# Mutating a minibinder against a plant PCI domain-containing protein

The target is a PCI domain-containing protein from Mesangiospermae.

Target sequence: MDIEQRQAELIDHFVKQASNQKGAALGSVIVEATSQPSLFAFSEILAVPNIAEFEGTENSKYLDMLRLFAHGTWSDYKNNAGHLPQLVPDQVLKLKQLTVLTLAETNKVLPYDELMEELDVTNVRELEDFLINECMYTGIVRGKLDQLRRCFEVCTVLVRL

Starting binder sequence: MSEREERAAERAIQSNVRNVMWGFATPDEAVENLREKIPNERYAERAIRRWHEAYERALREAQ

A model of the two together, with the target as the first chain:
């Protein structure tokens, strides 16, 4: 409940900041936005015209970073790390949360082995702790862990825009 | 094709659409990635056709 209101406030904040910044300062705004605990929708920030100016410049990696957080997954980062800035821990956490949102949007039953593969988790306890603490308690997804079937049953998801 | 294989194919298709749209890969590289990830040739051919359809849709939506 609080997450949707907090997210809307953060989107307005970062759209305004991005509209007023260029170059390295705009790159810093992108890093700050993708590090925010309550922000999971990046399409409005990506649409700010100043962001498009990074194309073809030394700052194009920040445009690519914002594209990743708007539409991509943890696998996309891993497979393209050479095209992207190194992520800080808060960004890694965010991208893994966004990966769960993406998987949950298209499938209502997520097998543990597929989640573990997509999140680079090899321990079921670690996976369940991540789903509980970083996905369900934060409010980005509701669902049930089914340890007997080894799956996560999705009830609702935060819309990733 | 099993449900697990269908989900994996869909993930590979969407990832390869993004990679081409972002300039990380060419269309030929996306096709080769799908063949590499989907060993069954008939399933890979179907995924390549679905990738092509998704890529064309993404281009239209990007305007």
């Amino acid at each position: 409940m609080d997450i949707e209101q907090r997210q809307a406030e953060l989107i307005d904040h970062f759209v305004k900041q991005a509209s007023n910044q260029k170059g390295a300062a705009l790159g810093s705004v992108i890093v700050e936005a993708t590090s925010q605990p309550s922000l999971f929708a990046f399409s409005e920030i990506l649409a700010v015209p100043n962001i498009a100016e990074f194309e073809g410049t030394e700052n194009s990696k920040y445009l690519d970073m914002l594209r990743l957080f708007a539409h991509g997954t943890w696998s996309d980062y891993k497979n393209n790390a050479g095209h992207l800035p190194q992520l800080v821990p808060d960004q890694v956490l965010k991208l893994k949360q966004l990966t769960v949102l993406t998987l949950a949007e298209t499938n209502k039953v997520l097998p543990y082995d597929e989640l573990m593969e997509e999140l680079d988790v090899t321990n079921v306890r670690e996976l369940e702790d991540f789903l509980i603490n970083e996905c369900m308690y934060t409010g980005i997804v509701r669902g049930k862990l089914d340890q007997l079937r080894r799956c996560f049953e999705v009830c609702t998801v935060l819309v990733r825009l | 094709m099993s449900e697990r294989e269908e989900r994996a194919a869909e993930r590979a298709i969407q990832s390869n659409v993004r990679n081409v749209m972002w300039g990380f890969a060419t269309p030929d590289e996306a096709v080769e990635n799908l063949r590499e990830k989907i060993p069954n040739e008939r399933y890979a051919e179907r995924a390549i056709r679905r990738w092509h359809e998704a890529y064309e849709r993404a281009l239209r939506e990007a305007q």

Every structure here, and every gain, loss or tie, is computed rather than measured.

## The aromatic residues near target Arg67 and Leu68

Candidate 1 carries Trp22Tyr, in the binder's first helix, and ranks far worse than the starting design. Binder Trp22 lies against target Arg67, Leu68 and Asp76, whereas the tyrosine variant cannot be placed reliably on the target. The smaller ring may supply too little surface to anchor this binder, but there are no new contacts to check that against. The starting design remains the parent sequence.

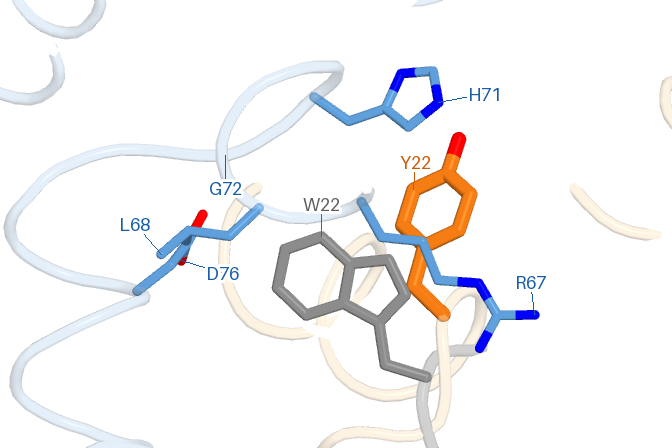
Trp22Tyr, with the old side chain in gray, the new one in orange, and target Arg67, Leu68, His71, Gly72 and Asp76 in blue. Only one of the repeated predictions is pictured each time, with dashes for its possible hydrogen bonds; some don't hold up in repeat predictions, and the text doesn't count them.

Candidate 2, Phe24Trp in the loop after the first helix, ranks far better. The phenylalanine rests against target Asp64, Asn80 and His83. Tryptophan keeps those partners, reaches Leu68 and Leu84, and adds a hydrogen bond to Asp64 and a backbone hydrogen bond to His83. Its indole ring offers both a broader nonpolar face and an NH donor, which probably suits a site where leucines lie beside an acid. Binder Trp22 loses its packing against target Asp76, but the mutation is carried forward into the parent sequence.

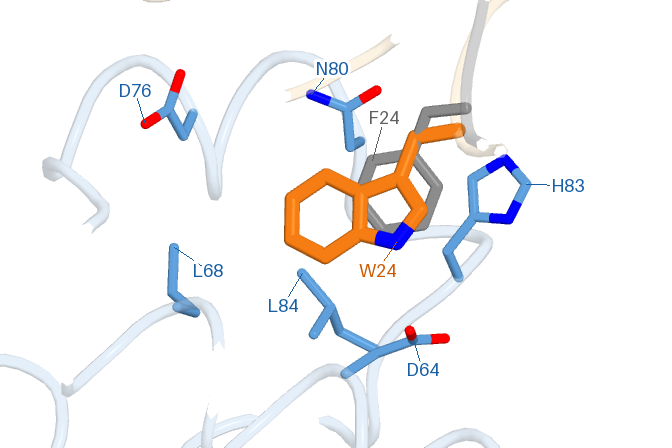
Phe24Trp among target Asp64, Leu68, Asp76, Asn80, His83 and Leu84.

Candidate 3 combines Trp22Phe with Asn33Arg, in the second helix, and ranks better than the parent sequence. In that parent, binder Trp22 sits against target Arg67 and His71, and phenylalanine preserves both contacts. Asn33 has no lasting partner on the target, while the longer arginine donates hydrogen bonds to the backbone of target Asn79 and to Asn80. Those bonds are a plausible source of the gain, although the two mutations cannot be credited separately. Both join Trp24 in the parent sequence.

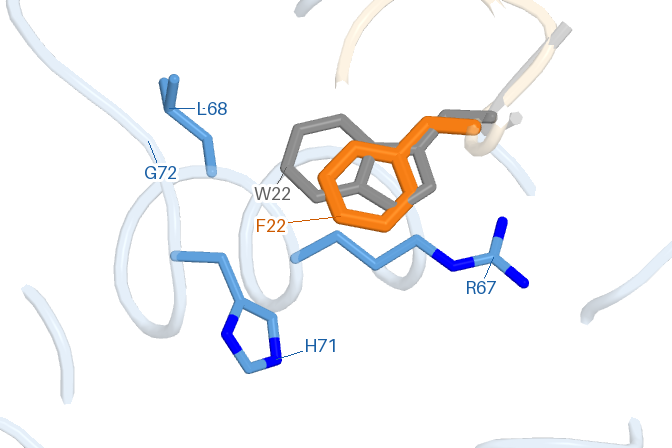
Trp22Phe beside target Arg67, Leu68, His71 and Gly72.

With Phe22Tyr and Tyr55Leu, candidate 4 ranks about level with the parent sequence. Tyr22 stays against target Arg67 but lets go of His71. Binder position 55, in the third helix, makes no consistent contact as either residue. Tyrosine at 22 is tolerated here, unlike in candidate 1, perhaps because Trp24 and Arg33 now help secure this end of the interface. Neither mutation is kept.

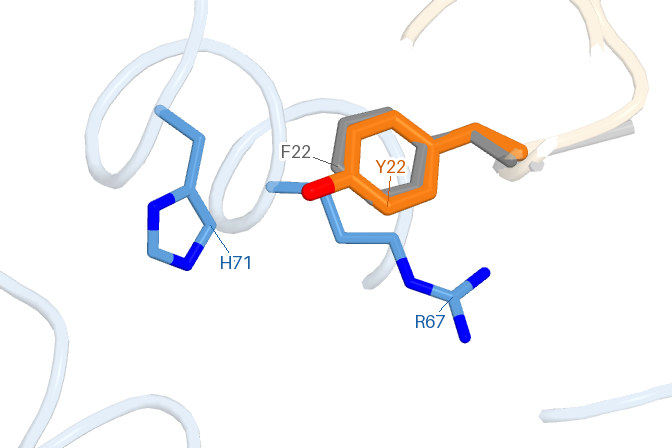
Phe22Tyr next to target Arg67 and His71.

## The first helix and its adjoining loop

Candidate 5 makes two mutations in the first helix, Arg4Phe and Asn19Tyr, and ranks far worse. Binder Arg4 forms salt bridges with target Asp113 and Glu117, while the uncharged Phe4 only leans on Asp113 and Glu114. Binder Asn19 hydrogen-bonds to target Asp76 and Asn80; Tyr19 presses against both but bonds only to Asp76.

Elsewhere, binder Arg33 loses its bond to the target Asn79 backbone, and binder Lys37 its salt bridge with target Glu117. New contacts, including a hydrogen bond from binder Arg7 to target Asn107, appear not to compensate. The bulky tyrosine may displace the second helix, but either mutation could be responsible, and both are discarded.

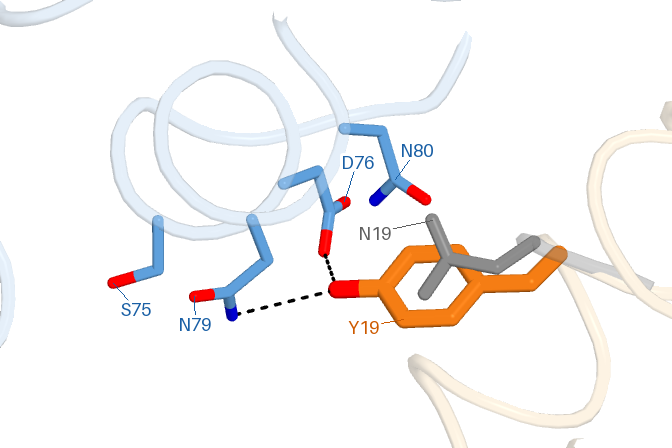
Asn19Tyr with target Ser75, Asp76, Asn79 and Asn80.

Glu10Gln, candidate 6, leaves the ranking essentially unchanged. Neither side chain at this first-helix position holds a contact with the target, which likely explains why removing the negative charge matters so little. The parent sequence keeps Glu10.

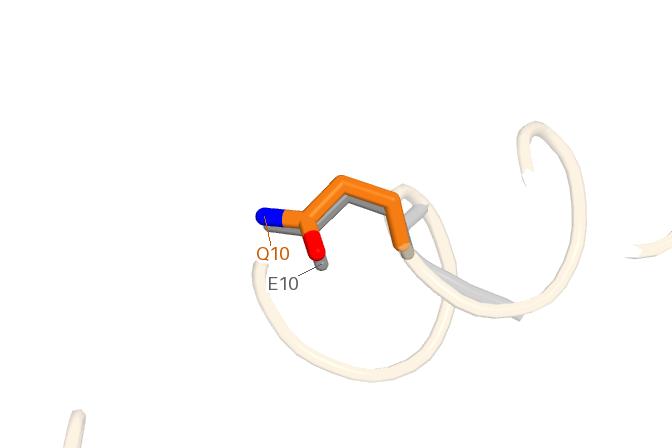
Glu10Gln, with no target residue near enough to be drawn.

Candidate 7 pairs Arg7His with Phe22Thr and ranks far worse. Binder Arg7 makes a salt bridge with target Glu114, which the shorter, mostly neutral histidine replaces with a hydrogen bond and packing. At position 22, a ring lying against target Arg67 and His71 gives way to a threonine that only grazes Arg67. Binder Arg4 and Arg11 pick up packing against target Asp113 and Leu103, respectively. The drop could reflect the missing charge, the missing ring or both, and the parent sequence stands.

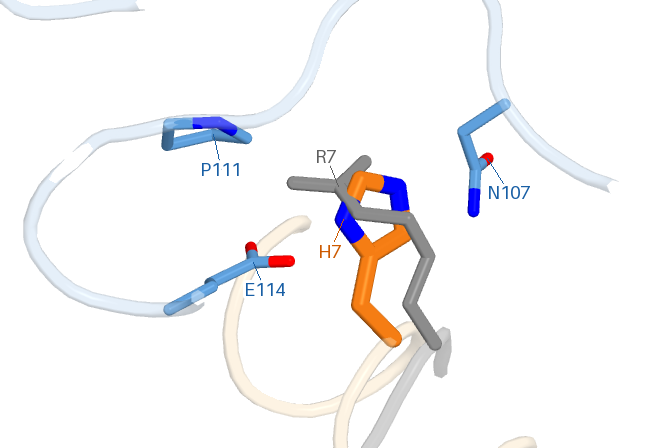
Arg7His near target Asn107, Pro111 and Glu114.

The single loop mutation Trp24Tyr makes candidate 8 rank far worse. Tyrosine still meets target Asp64, Asn80, His83 and Leu84 and keeps the backbone bond to His83. However, it no longer reaches Leu68, and its hydrogen bond to Asp64 now goes to that residue's backbone. Binder Arg18 also loses its hold on target His71. Since phenylalanine and tyrosine both miss Leu68 and both rank well below tryptophan, the site seems to need the size and shape of the indole. Trp24 stays.

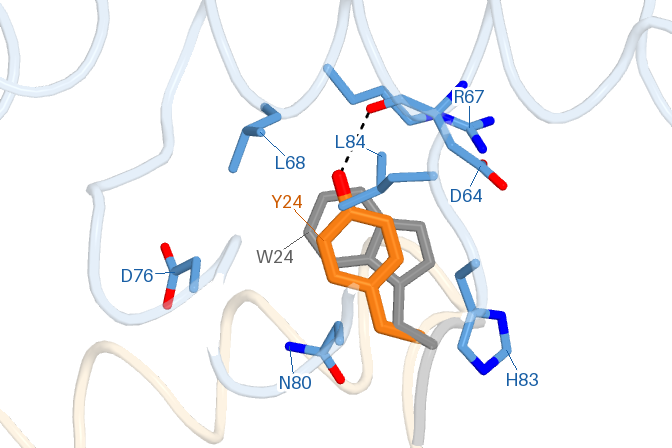
Trp24Tyr surrounded by target Asp64, Arg67, Leu68, Asn80, His83 and Leu84.

Candidate 9, with Arg11Val and Phe22Val in the first helix, ranks far worse. In the parent sequence, Arg11 forms salt bridges with target Glu114 and Glu118, and Phe22 covers Arg67 and His71. The variant has no dependable docked arrangement, so its contacts cannot be read. Valine supplies neither a charge nor a broad face, and its branched side chain is less favorable in a helix. Any of these may contribute, and neither mutation is retained.

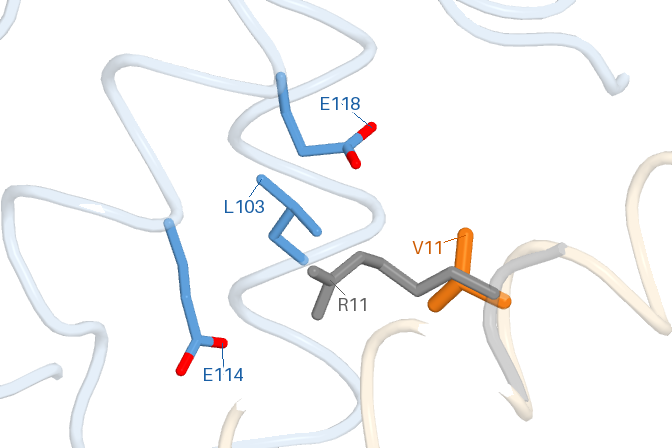
Arg11Val, with the variant laid onto the parent sequence's pose, beside target Leu103, Glu114 and Glu118.

Arg7Asp and Asn19Tyr together form candidate 10, which also ranks far worse. Asp7 gives up the salt bridge with target Glu114 and finds no regular partner, as might be expected of an acid facing an acidic patch. Tyr19 again trades the hydrogen bond to target Asn80 for packing, and binder Arg33 again releases the Asn79 backbone. Binder Arg4 and Arg11 lose packing against target Glu114 and Glu118, respectively. The echo of candidate 5 casts suspicion on Tyr19, though the charge reversal is also a credible cause. The parent sequence is unchanged.

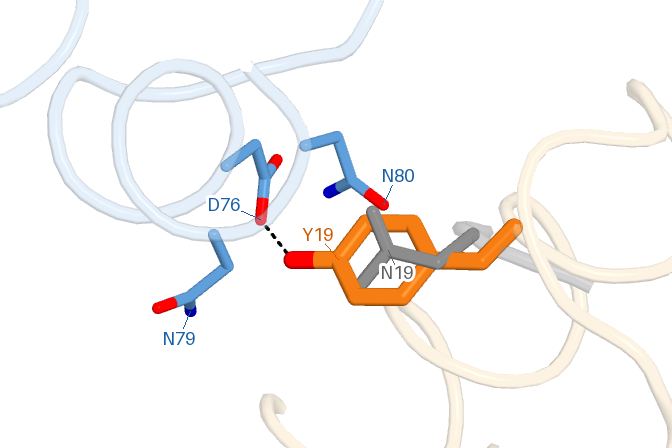
Asn19Tyr facing target Asp76, Asn79 and Asn80.

## The surface around target Arg67, Asp76 and Asn80

Candidate 11 carries Phe22Tyr alone and ranks about the same as the parent sequence. The ring keeps target Arg67 and loses His71, while binder Trp24 gains packing against Arg67. This agrees with candidate 4 and shows that the tolerance does not depend on Tyr55Leu. Set beside candidate 1, it suggests that the effect of a residue at 22 depends on the rest of the interface. Phe22 remains.

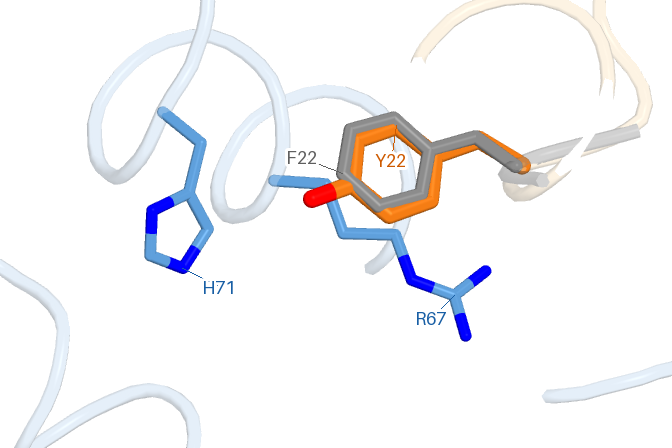
Phe22Tyr alongside target Arg67 and His71.

Candidate 12, Asn19Leu, ranks neither appreciably better nor worse. Leucine replaces the hydrogen bonds to target Asp76 and Asn80 with packing against the same residues. Binder Phe22 gains a backbone hydrogen bond to target Arg67 and contact with Leu68. Meanwhile, binder Trp24, Arg33 and Lys37 lose their polar links to target His83, Asn79 and Glu117, respectively.

The added packing may offset these losses. Some of the same links disappear with Tyr19, so their loss alone is unlikely to explain candidates 5 and 10. If tyrosine is at fault there, its bulk is the likelier reason. The parent sequence retains Asn19.

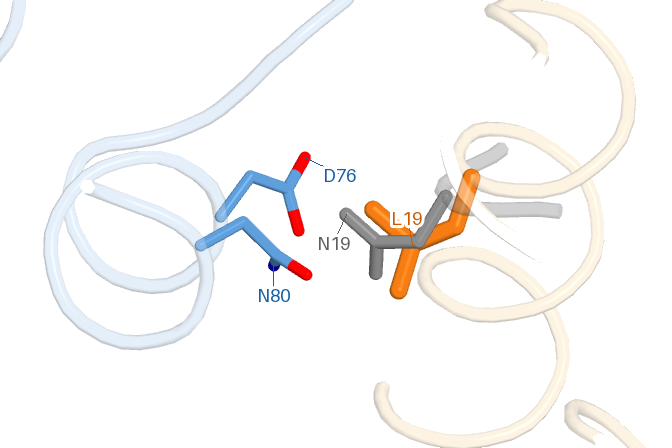
Asn19Leu with target Asp76 and Asn80.

## The binder's basic side chains and their partners

For candidate 13, Arg4Ser, the ranking is about the same. The arginine's salt bridges with target Asp113 and Glu117 disappear, and serine hydrogen-bonds to Glu114 instead. These bridges therefore look dispensable, possibly because they lie near the start of the helix, where exposure to water would weaken them. The result also points toward Tyr19 in candidate 5, without excluding a penalty specific to Phe4. Serine is not adopted.

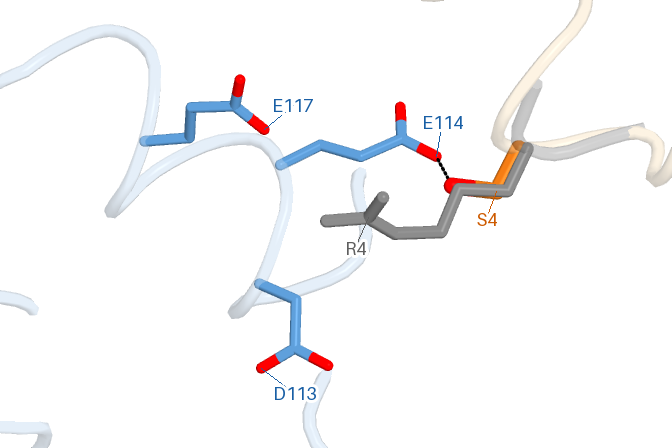
Arg4Ser opposite target Asp113, Glu114 and Glu117.

Candidate 14 introduces Arg7Asn and Arg18Ile into the first helix and ranks far worse. Asn7 loses the salt bridge with target Glu114 and merely brushes Asn107. Binder Arg18 lies along target His71, bonds to its backbone and pairs with Asp76, whereas isoleucine makes only glancing contact with His71. Binder Arg11 shifts its packing from target Glu118 to Leu103, and Trp24 gains contact with target Arg67. Both mutations remove reach as well as charge, so either could account for the result. Both are dropped.

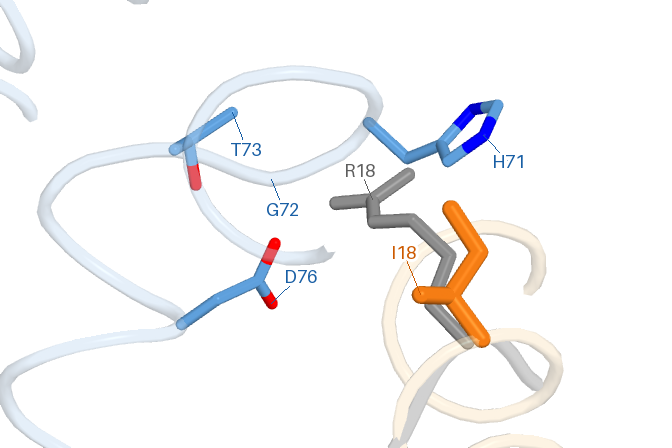
Arg18Ile near target His71, Gly72, Thr73 and Asp76.

Candidate 15, bearing Arg4Leu and Arg18Met, roughly ties with the parent sequence. Leu4 gives up the arginine's salt bridges but stays against target Glu114. Met18 loses the polar bonds of Arg18, yet stretches across target His71, Gly72 and Asp76. Binder Arg7 gains contact with target Asn107 and a hydrogen bond to the Val109 backbone, and binder Arg11 meets Leu103. The contrast with isoleucine suggests that length and flexibility matter more than charge at 18, although this candidate also keeps Arg7. Neither mutation goes forward.

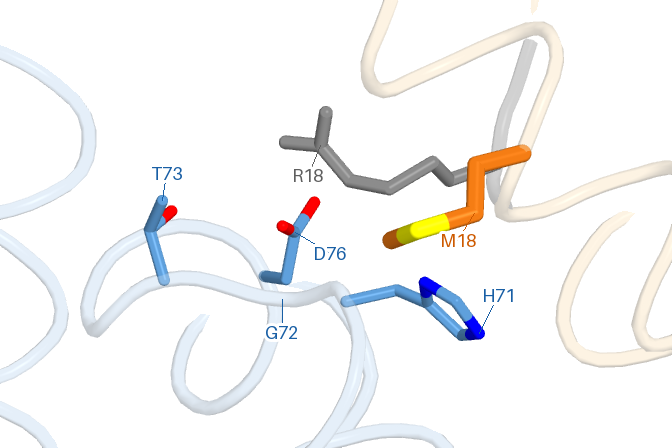
Arg18Met beside target His71, Gly72, Thr73 and Asp76.

Lys37Arg, in the second helix, gives candidate 16 much the same rank as the parent sequence. Lysine pairs with target Glu117, and arginine pairs with Glu118 as well. The extra salt bridge brings no evident benefit, which the contacts alone do not explain. Lys37 is kept.

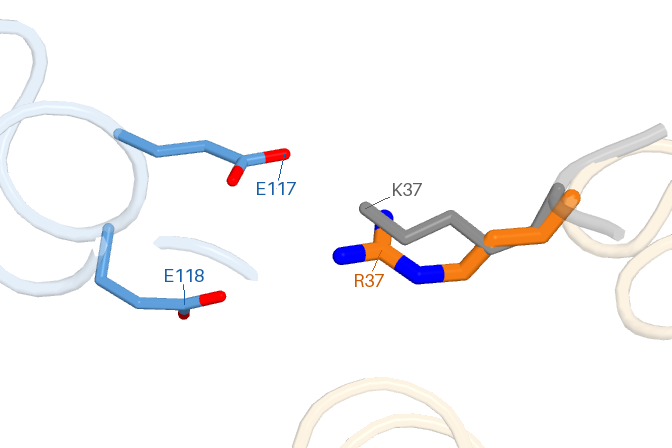
Lys37Arg with target Glu117 and Glu118.

## The whole interface

The best design overall is candidate 3, which carries Trp22Phe, Phe24Trp and Asn33Arg. It ranks far better than the starting design, and its interface is predicted with confidence.

Final binder sequence: MSEREERAAERAIQSNVRNVMFGWATPDEAVERLREKIPNERYAERAIRRWHEAYERALREAQ

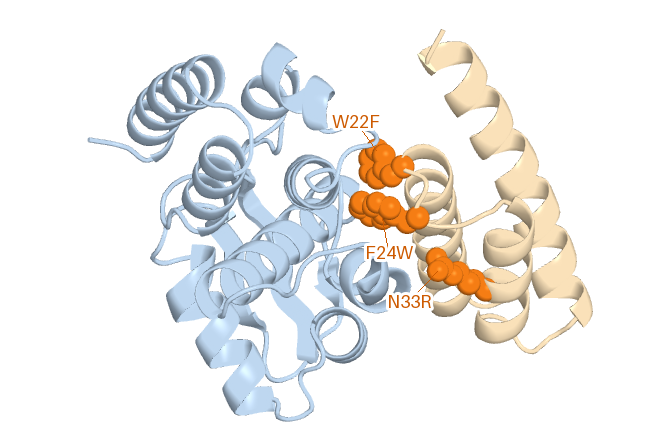
The final complex, with the target in pale blue, the binder in pale orange, and the side chains that differ from the start as orange spheres.

The predictions favor, most clearly, tryptophan at binder position 24, where it spans target Leu68 and Leu84 and hydrogen-bonds to Asp64. At 22 they favor an aromatic ring against target Arg67: phenylalanine serves, as does tyrosine once Trp24 and Arg33 are present. Arginine at 33, reaching target Asn79 and Asn80, is favored in combination with Phe22.

Along the first helix, position 18 appears to suit a long, flexible side chain such as arginine or methionine over target His71 and Asp76. Position 19 accepts asparagine or leucine. Binder Ser15 also hydrogen-bonds to Asp76, but its importance is untested. The predictions support keeping Arg7 and Arg11 opposite the acidic patch at target Glu114 and Glu118, although neither is mutated alone. Position 4 can do without its charge, 37 takes either lysine or arginine, and the mutations tried at 10 and 55 make little difference.

The clearest thing to avoid for predicted binding is a smaller ring at 24. On the less certain evidence of paired mutations, the predictions also disfavor threonine or valine at 22, isoleucine at 18, tyrosine at 19, and loss of the positive charge at 7 or 11.